Mutating a helical minibinder against a family I36 peptidase inhibitor

The target is a Pseudonocardiaceae protein from peptidase inhibitor family I36, or possibly one domain of it.

Target sequence: MLSIKKFGAVVAATAMSVGLLTVPASAEASKACRNIGNGDLCVEVVKFYSIAKVSYRKTAGAPYTGELVLWDRFGWQRANSTATWYVGSYYSQEFHTDFMHTCITAGIHEPPAGDNIWGGKLCF

The 85-residue starting binder: LLKYMKQLYNIKQEFIENLDDLLEKYSPKEIEKMLKEKIDEKVEEVTDISKEEREELKKVGKYQRKSFKVYLKRYLKFKKKQENN

Here is the predicted structure of the unmutated complex.
């Protein structure tokens, strides 16, 4: 992620750099991240595909098991599967969503307590 | 290519914006079919893109249809308690 790997660019190329320059009017944000202490929890929009990608990259702390979620206008959508992150791990989940005139927020749901940790947020 | 992707996205957004009106006349399945037909027609009309770009445009069309299906399902569930038919 830090960048030397350019395959993230491949995903971005599918979503963002397909355009060489098109700068849509709704480009106010296409990715928003929040460091939640032990890693970065992000939401990234693939606008013309109507997909929001939630991802978590763990940079510190003990191993963590949780479920990626997206909060949107109808409540939250769940990945319906858990993942376990070790330092250096990166996992993502795509959600099909409509984000017209609303905000969406990345999250991780930690079973069994049901606590949610909220990450980056994009509004449209 | 990007302008055509935007056009497919906009077709789906118009279905969402007019959804209540559409539901007065058509079933959910019919509306999904109407969207598919509109998207397919638009893709067919495009002639100035490469084969690779055409495949990408078809992918975008598929994602608009999936997004609409998810939206419609959640919208109907949300409105089920109301009879704002």
């Amino acid at each position: 992620m830090l960048s030397i790997k350019k395959f993230g660019a491949v995903v971005a190329a599918t979503a963002m750099s397909v355009g060489l320059l098109t700068v849509p009017a709704s480009a106010e944000a296409s990715k928003a991240c929040r460091n939640i202490g032990n890693g970065d929890l992000c939401v990234e929009v693939v606008k013309f595909y109507s997909i929001a990608k939630v991802s978590y990259r763990k940079t510190a702390g003990a191993p963590y098991t949780g479920e990626l979620v997206l909060w949107d206008r109808f409540g939250w959508q769940r990945a319906n599967s858990t993942a376990t992150w070790y330092v250096g791990s990166y996992y993502s989940q795509e959600f099909h969503t409509d984000f017209m005139h609303t905000c969406i927020t990345a999250g991780i749901h930690e079973p069994p307590a049901g606590d949610n940790i909220w990450g980056g947020k994009l509004c449209f | 290519l990007l302008k055509y992707m935007k056009q497919l996205y906009n077709i789906k957004q118009e279905f969402i914006e007019n959804l209540d009106d559409l539901l007065e006349k058509y079933s959910p399945k019919e509306i999904e079919k109407m969207l598919k037909e509109k998207i397919d027609e638009k893709v067919e009309e495009v002639t100035d893109i490469s084969k690779e770009e055409r495949e990408e445009l078809k992918k975008v069309g598929k994602y608009q249809r999936k997004s609409f299906k998810v939206y419609l399902k959640r919208y109907l569930k949300f409105k089920k308690k109301q009879e704002n038919n």

The site includes target residues K47, F48, Y49, S50 and I51, the stretch from H96 to M100, and a patch around D72, F74 and Q77. The binder meets it with helices 1 and 3. All structures and outcomes here are computed predictions, with no experiments behind them. Each mutant is built on the current lead, meaning the best design so far, and compared with it.

1. Changing Y to I at position 63, K to N at 66 and F to L at 78 hurts predicted binding. In helix 3, binder Y63 lies against target Y49, I51 and H96, whereas isoleucine reaches only I51. Positions 66 and 78 keep their target partners, H96 and F74. The lost reach of the tyrosine ring is a plausible cause, though it is not isolated.

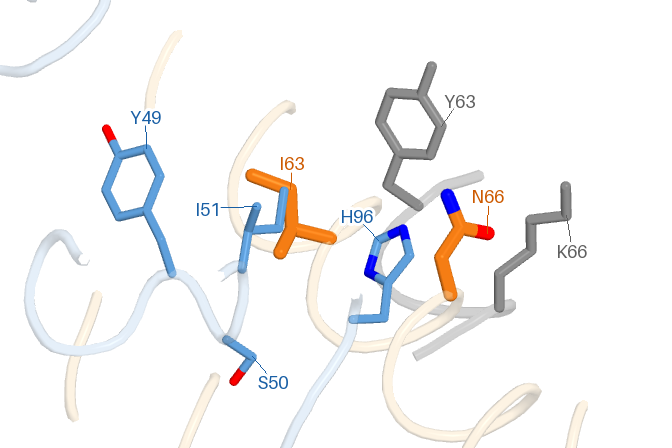
Y to I at 63 and K to N at 66, old side chains gray and new ones orange, with target Y49, I51 and H96 in blue. The close-ups each come from a single predicted structure, whose polar contacts are dashed; the text follows the consensus of the predictions, so the two can differ.

2. Q to N at position 64 appears beneficial to predicted binding. The shorter amide keeps the hydrogen bonds to target S50 and the F48 backbone, and binder S67 gains one to the target S50 backbone. A shorter side chain may let helix 3 sit closer. This becomes the current lead.

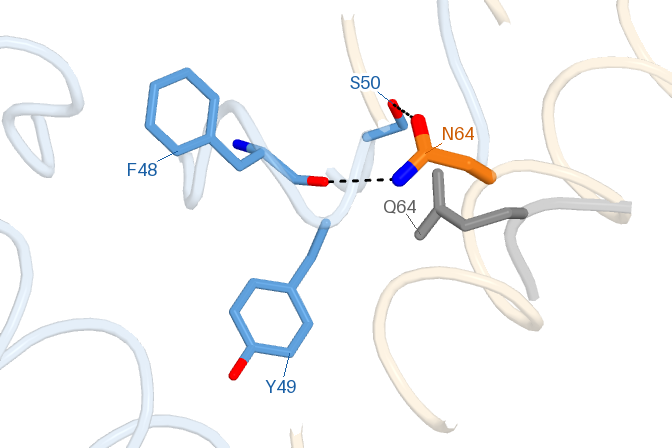
Q to N at 64, with target F48, Y49 and S50.

3. For Y to L at position 63, S to T at 67 and R to Y at 74, the predicted verdict is a severely impaired binder. No reliable pose emerges, so only the old contacts offer clues. Binder Y63 rests on target Y49 and I51, binder S67 hydrogen-bonds to target S50 and H96, and binder R74 forms a salt bridge with target D72 that tyrosine cannot make.

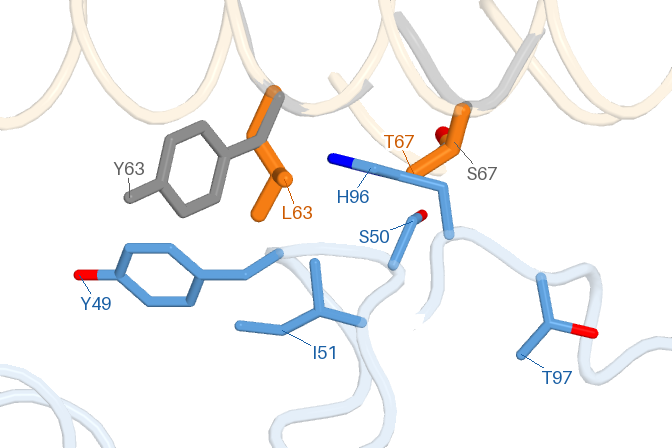
S to T at 67 and Y to L at 63, overlaid on the earlier pose near target Y49, S50 and H96.

4. With L to K at position 2, Y to D at 9 and R to K at 74, the binder is expected to grip far less tightly. It cannot be placed with confidence. In the lead, binder L2 touches target P24, and binder Y9 lies against target K47 and F48. Charged replacements probably suit this packing poorly, and lysine at 74 lacks arginine's flat head group.

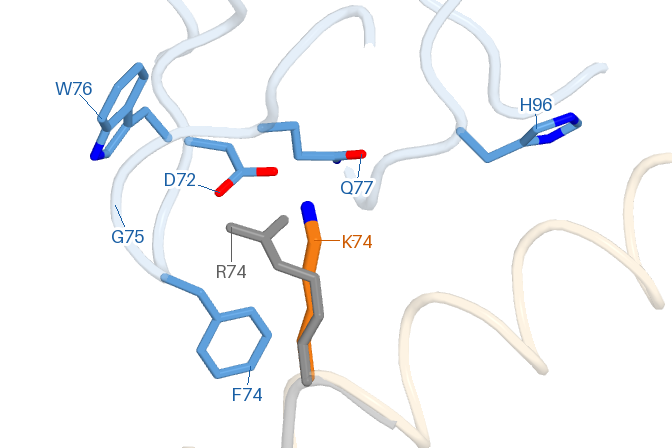
R to K at 74, overlaid on the earlier pose near target D72, F74 and Q77.

5. Carrying M to I at position 5, R to F at 74 and F to Q at 78, the binder is predicted to attach much less firmly. Its placement is uncertain. The mutations remove the charge facing target D72 and a ring against target F74, and put a branched side chain where methionine meets target F48 and Y49. Any of these could contribute.

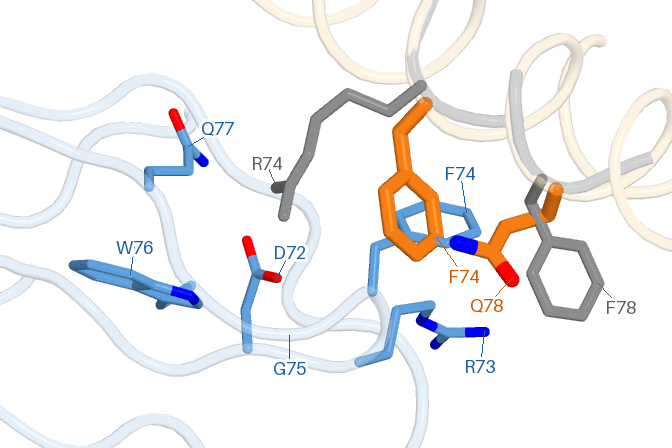
R to F at 74 and F to Q at 78, overlaid on the earlier pose near target D72 and F74.

6. Predicted affinity for Q to E at position 13, N to H at 64 and K to E at 66 is heavily compromised. Histidine keeps the hydrogen bonds at 64, and position 66 still touches target H96. However, binder residues 13 and 16 leave target D98 for M100, giving up a hydrogen bond from 13. Repulsion between the new glutamate at 13 and target D98 is one possible reason.

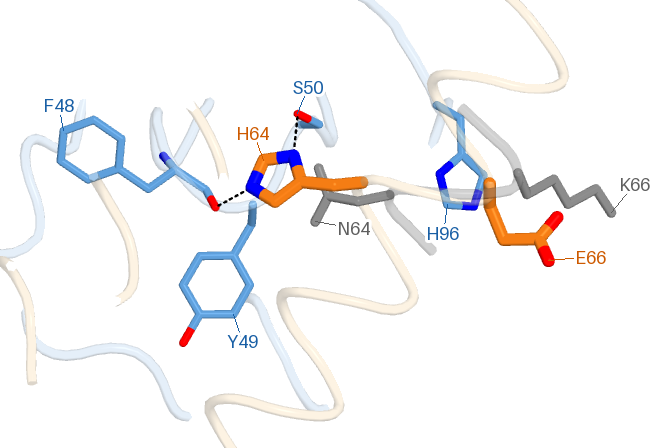
N to H at 64 and K to E at 66, with target F48, Y49, S50 and H96.

7. Changing Q to S at position 13, E to Q at 17 and Y to R at 63 greatly hurts predicted binding. No dependable complex results. In the lead, position 13 hydrogen-bonds to target D98 and 17 touches target M100. Serine may be too short for that bond, while arginine brings charge to the largely nonpolar surface of target Y49 and I51.

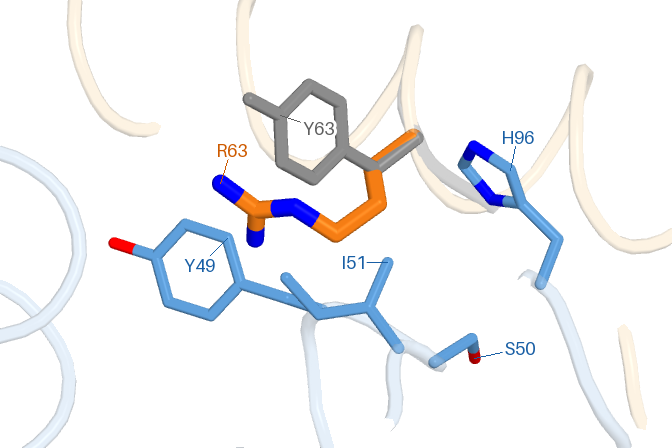
Y to R at 63, overlaid on the earlier pose near target Y49, I51 and H96.

8. V to I at position 70 appears inconsequential for predicted binding. Valine only grazes target Q77 and H96, and the larger isoleucine settles against H96. Meanwhile binder I16 loses its contact with target D98, which may offset the gain. The current lead keeps valine.

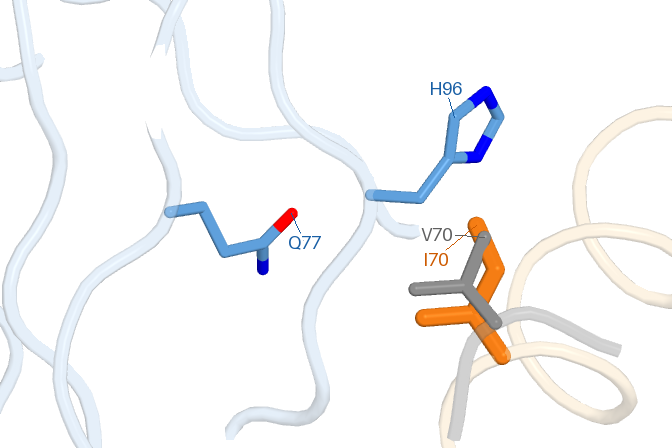
V to I at 70, with target Q77 and H96.

9. For Y to R at position 63, V to R at 70 and Y to E at 71, the computed verdict is a much poorer binder. The pose is unresolved. Binder Y71 normally lies against target F74 and D98, so glutamate would remove a ring and put two acids together. The tyrosine covering target Y49 and I51 is also gone.

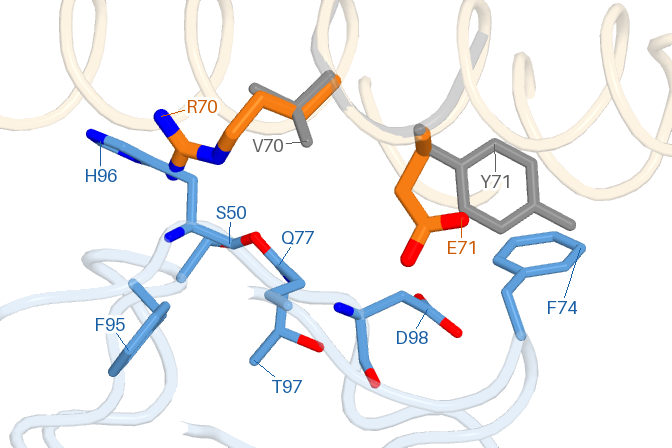
Y to E at 71 and V to R at 70, overlaid on the earlier pose near target F74, H96 and D98.

10. The mutant with Y to W at position 9, K to N at 66 and S to L at 67 has a far looser predicted grip. No trustworthy pose is found. Crowding is a reasonable guess: tryptophan enlarges the ring beside target K47 and F48, and leucine replaces a small serine that hydrogen-bonds to target S50 and H96.

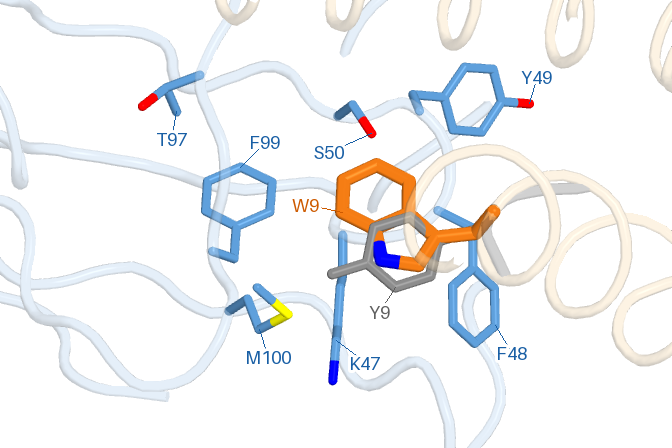
Y to W at 9, overlaid on the earlier pose near target K47 and F48.

11. Carrying K to F at position 42, E to Q at 53 and V to I at 70, the binder is predicted to attach more firmly. Isoleucine again meets target H96, but alone it makes little difference (mutant 8). Positions 42, in helix 2, and 53, in helix 3, have no lasting target contact before or after, so the contacts do not explain the gain. All three mutations enter the current lead.

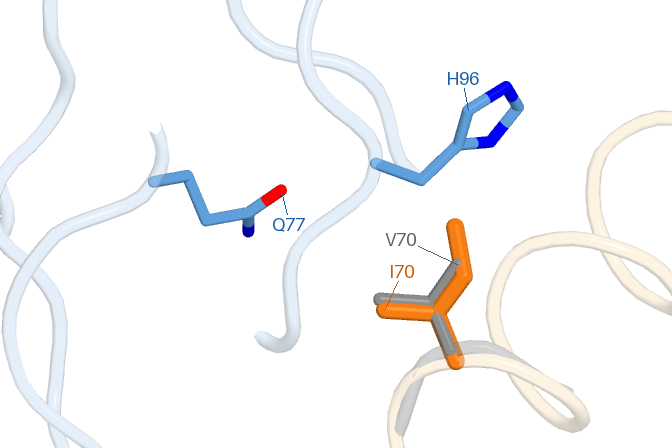
V to I at 70, beside target Q77 and H96.

12. Computed affinity for M to R at position 5, Y to H at 71 and R to K at 74 is badly compromised. The new contacts are uncertain. Arginine puts charge where methionine meets target F48 and Y49, and histidine offers target F74 a smaller ring. Lysine stays positive but may not match arginine's fit against target D72, F74 and Q77.

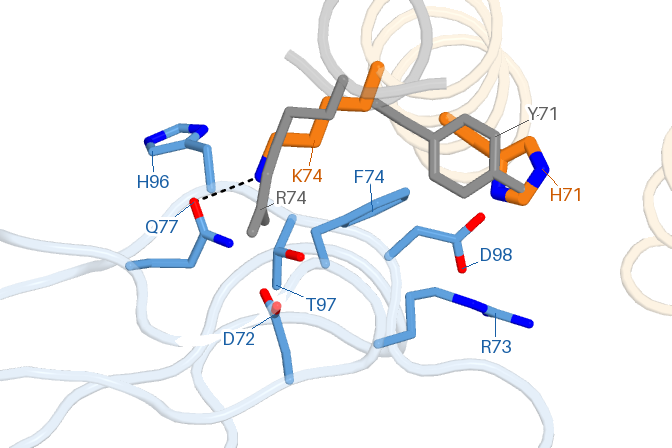
R to K at 74 and Y to H at 71, with target D72, F74 and D98.

13. Changing Y to Q at position 9, V to Y at 60 and Y to I at 71 sharply weakens predicted binding. The binder has no convincing placement. It loses the rings facing target F48 and F74 from positions 9 and 71, and tyrosine may be too large for valine's spot against target Y49.

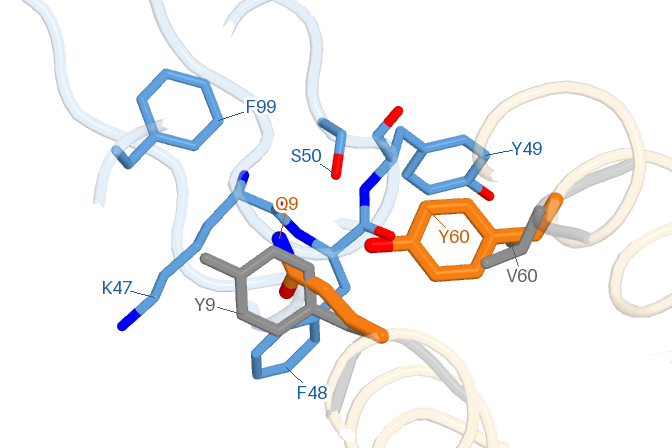
Y to Q at 9 and V to Y at 60, overlaid on the earlier pose near target K47, F48 and Y49.

14. The combination of M to L at position 5, Y to F at 9 and E to L at 56 appears highly detrimental to modelled binding. No pose is well supported. Leucine cannot make the hydrogen bond from binder E56 to target Y49. The two helix 1 mutations beside target F48 look mild, but they cannot be ruled out.

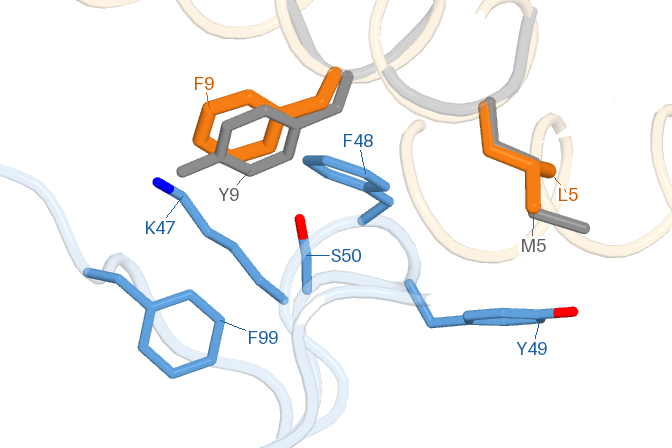
Y to F at 9 and M to L at 5, overlaid on the earlier pose near target K47, F48 and Y49.

15. For V to Y at position 60, K to H at 66 and I to Q at 70, the predicted verdict is a greatly impaired binder. The complex is poorly defined. Tyrosine may again crowd target Y49, while the other mutations alter two side chains that rest on target H96.

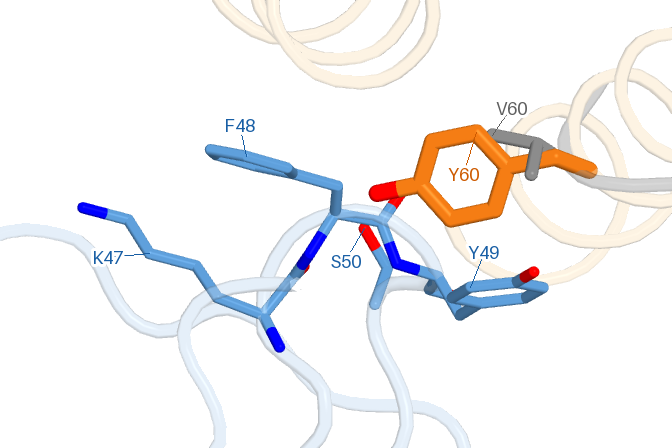
V to Y at 60, overlaid on the earlier pose near target F48 and Y49.

16. With M to F at position 5, Y to V at 9 and R to D at 74, the binder is expected to hold far less tightly. There is no reliable pose to inspect. Aspartate would face target D72 with a like charge in place of a salt bridge, and the other mutations reshape the surface covering target F48.

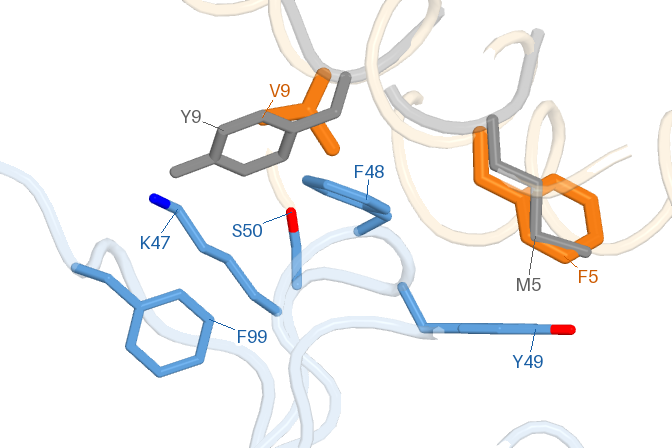
Y to V at 9 and M to F at 5, overlaid on the earlier pose near target K47, F48 and Y49.

17. Carrying L to A at position 1, I to L at 16 and S to A at 67, the binder is predicted to attach more firmly. The pose shifts, and leucine at 16 packs against target M100, whereas isoleucine only brushes target D98. Alanine at 67 gives up the hydrogen bonds to target S50 and H96, and position 1 has no lasting contact either way. The nonpolar pairing at 16 may help, but no mutation can be credited alone. This becomes the current lead.

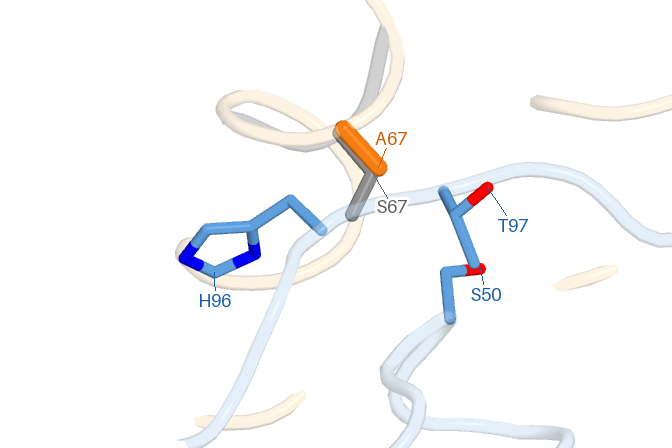
S to A at 67, with the old binder overlaid on the new pose near target S50, H96 and T97.

18. Predicted affinity for I to Q at position 11, L to I at 16 and Y to L at 63 is compromised. The pose moves again. Position 11 makes no steady contact, and 16 still touches target M100. Leucine at 63 keeps target Y49 and I51 but misses H96, which suggests, as in mutant 1, that an aliphatic side chain covers this patch less well.

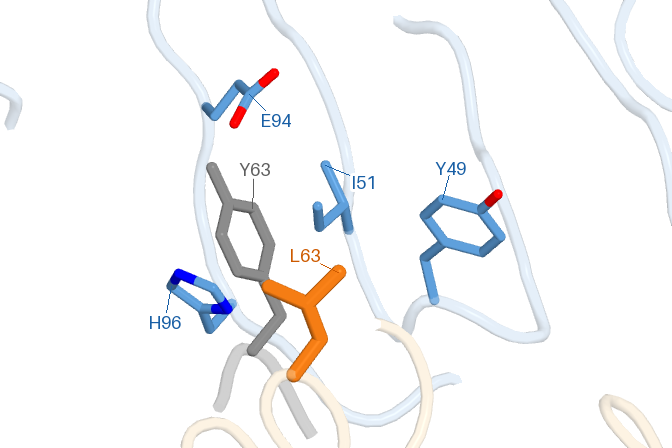
Y to L at 63, with target Y49, I51 and H96.

19. Changing K to N at position 6, Y to W at 26 and M to G at 34 severely hurts predicted binding. The placement becomes unreliable. Asparagine lacks the long lysine stem that lies against target F48. Positions 26, in a loop, and 34 have no steady target contact in the lead, though glycine at 34 could destabilize helix 2. The current lead stays.

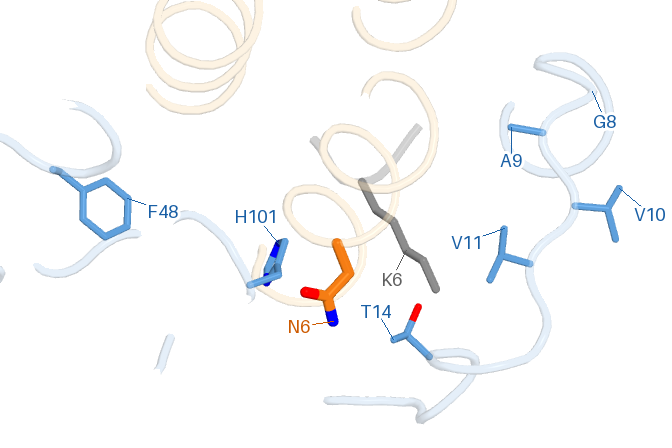
K to N at 6, with target residues including V10, V11, F48 and H101.

The best design overall is mutant 17, which has a confidently modelled interface and is predicted to bind far better than the start. It combines the mutations of mutants 2, 11 and 17.

Final sequence: ALKYMKQLYNIKQEFLENLDDLLEKYSPKEIEKMLKEKIDEFVEEVTDISKEQREELKKVGKYNRKAFKIYLKRYLKFKKKQENN

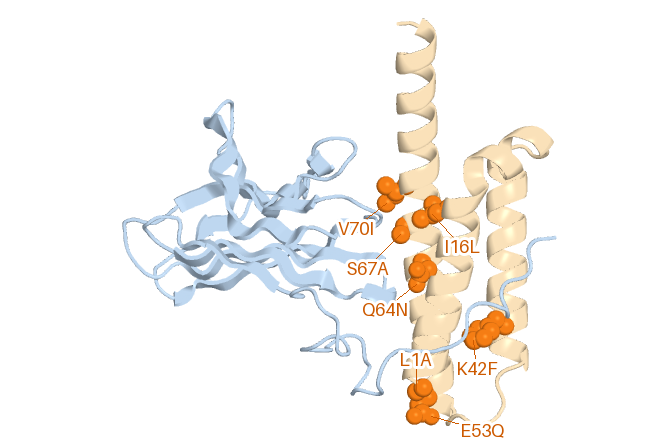
The final complex, with the target pale blue, the binder pale orange and side chains that differ from the start as orange spheres.

The predictions favor a binder that covers the target's exposed rings. Binder M5, K6 and Y9 gather around target F48, and compact V60 and aromatic Y63 meet target Y49. Binder Y63, K66 and I70 lie against target H96, while Y71, Y75 and F78 surround target F74. The favored polar partners are asparagine at 64 for target S50 and the F48 backbone, and arginine at 74 for target D72. Binder K12 and E56 also keep their hydrogen bonds to target S50 and Y49. Leucine at 16 beside target M100 and a small residue at 67 work together in the best design, where serine's hydrogen bonds are dispensable.

The predictions argue against replacing binder Y9, Y63, Y71, M5 or R74, even with similar residues, against bulk at 60 or 67, and against acids facing target D72 or D98. Each of these warnings comes from mutants with several mutations, so the blame on any single position remains an inference.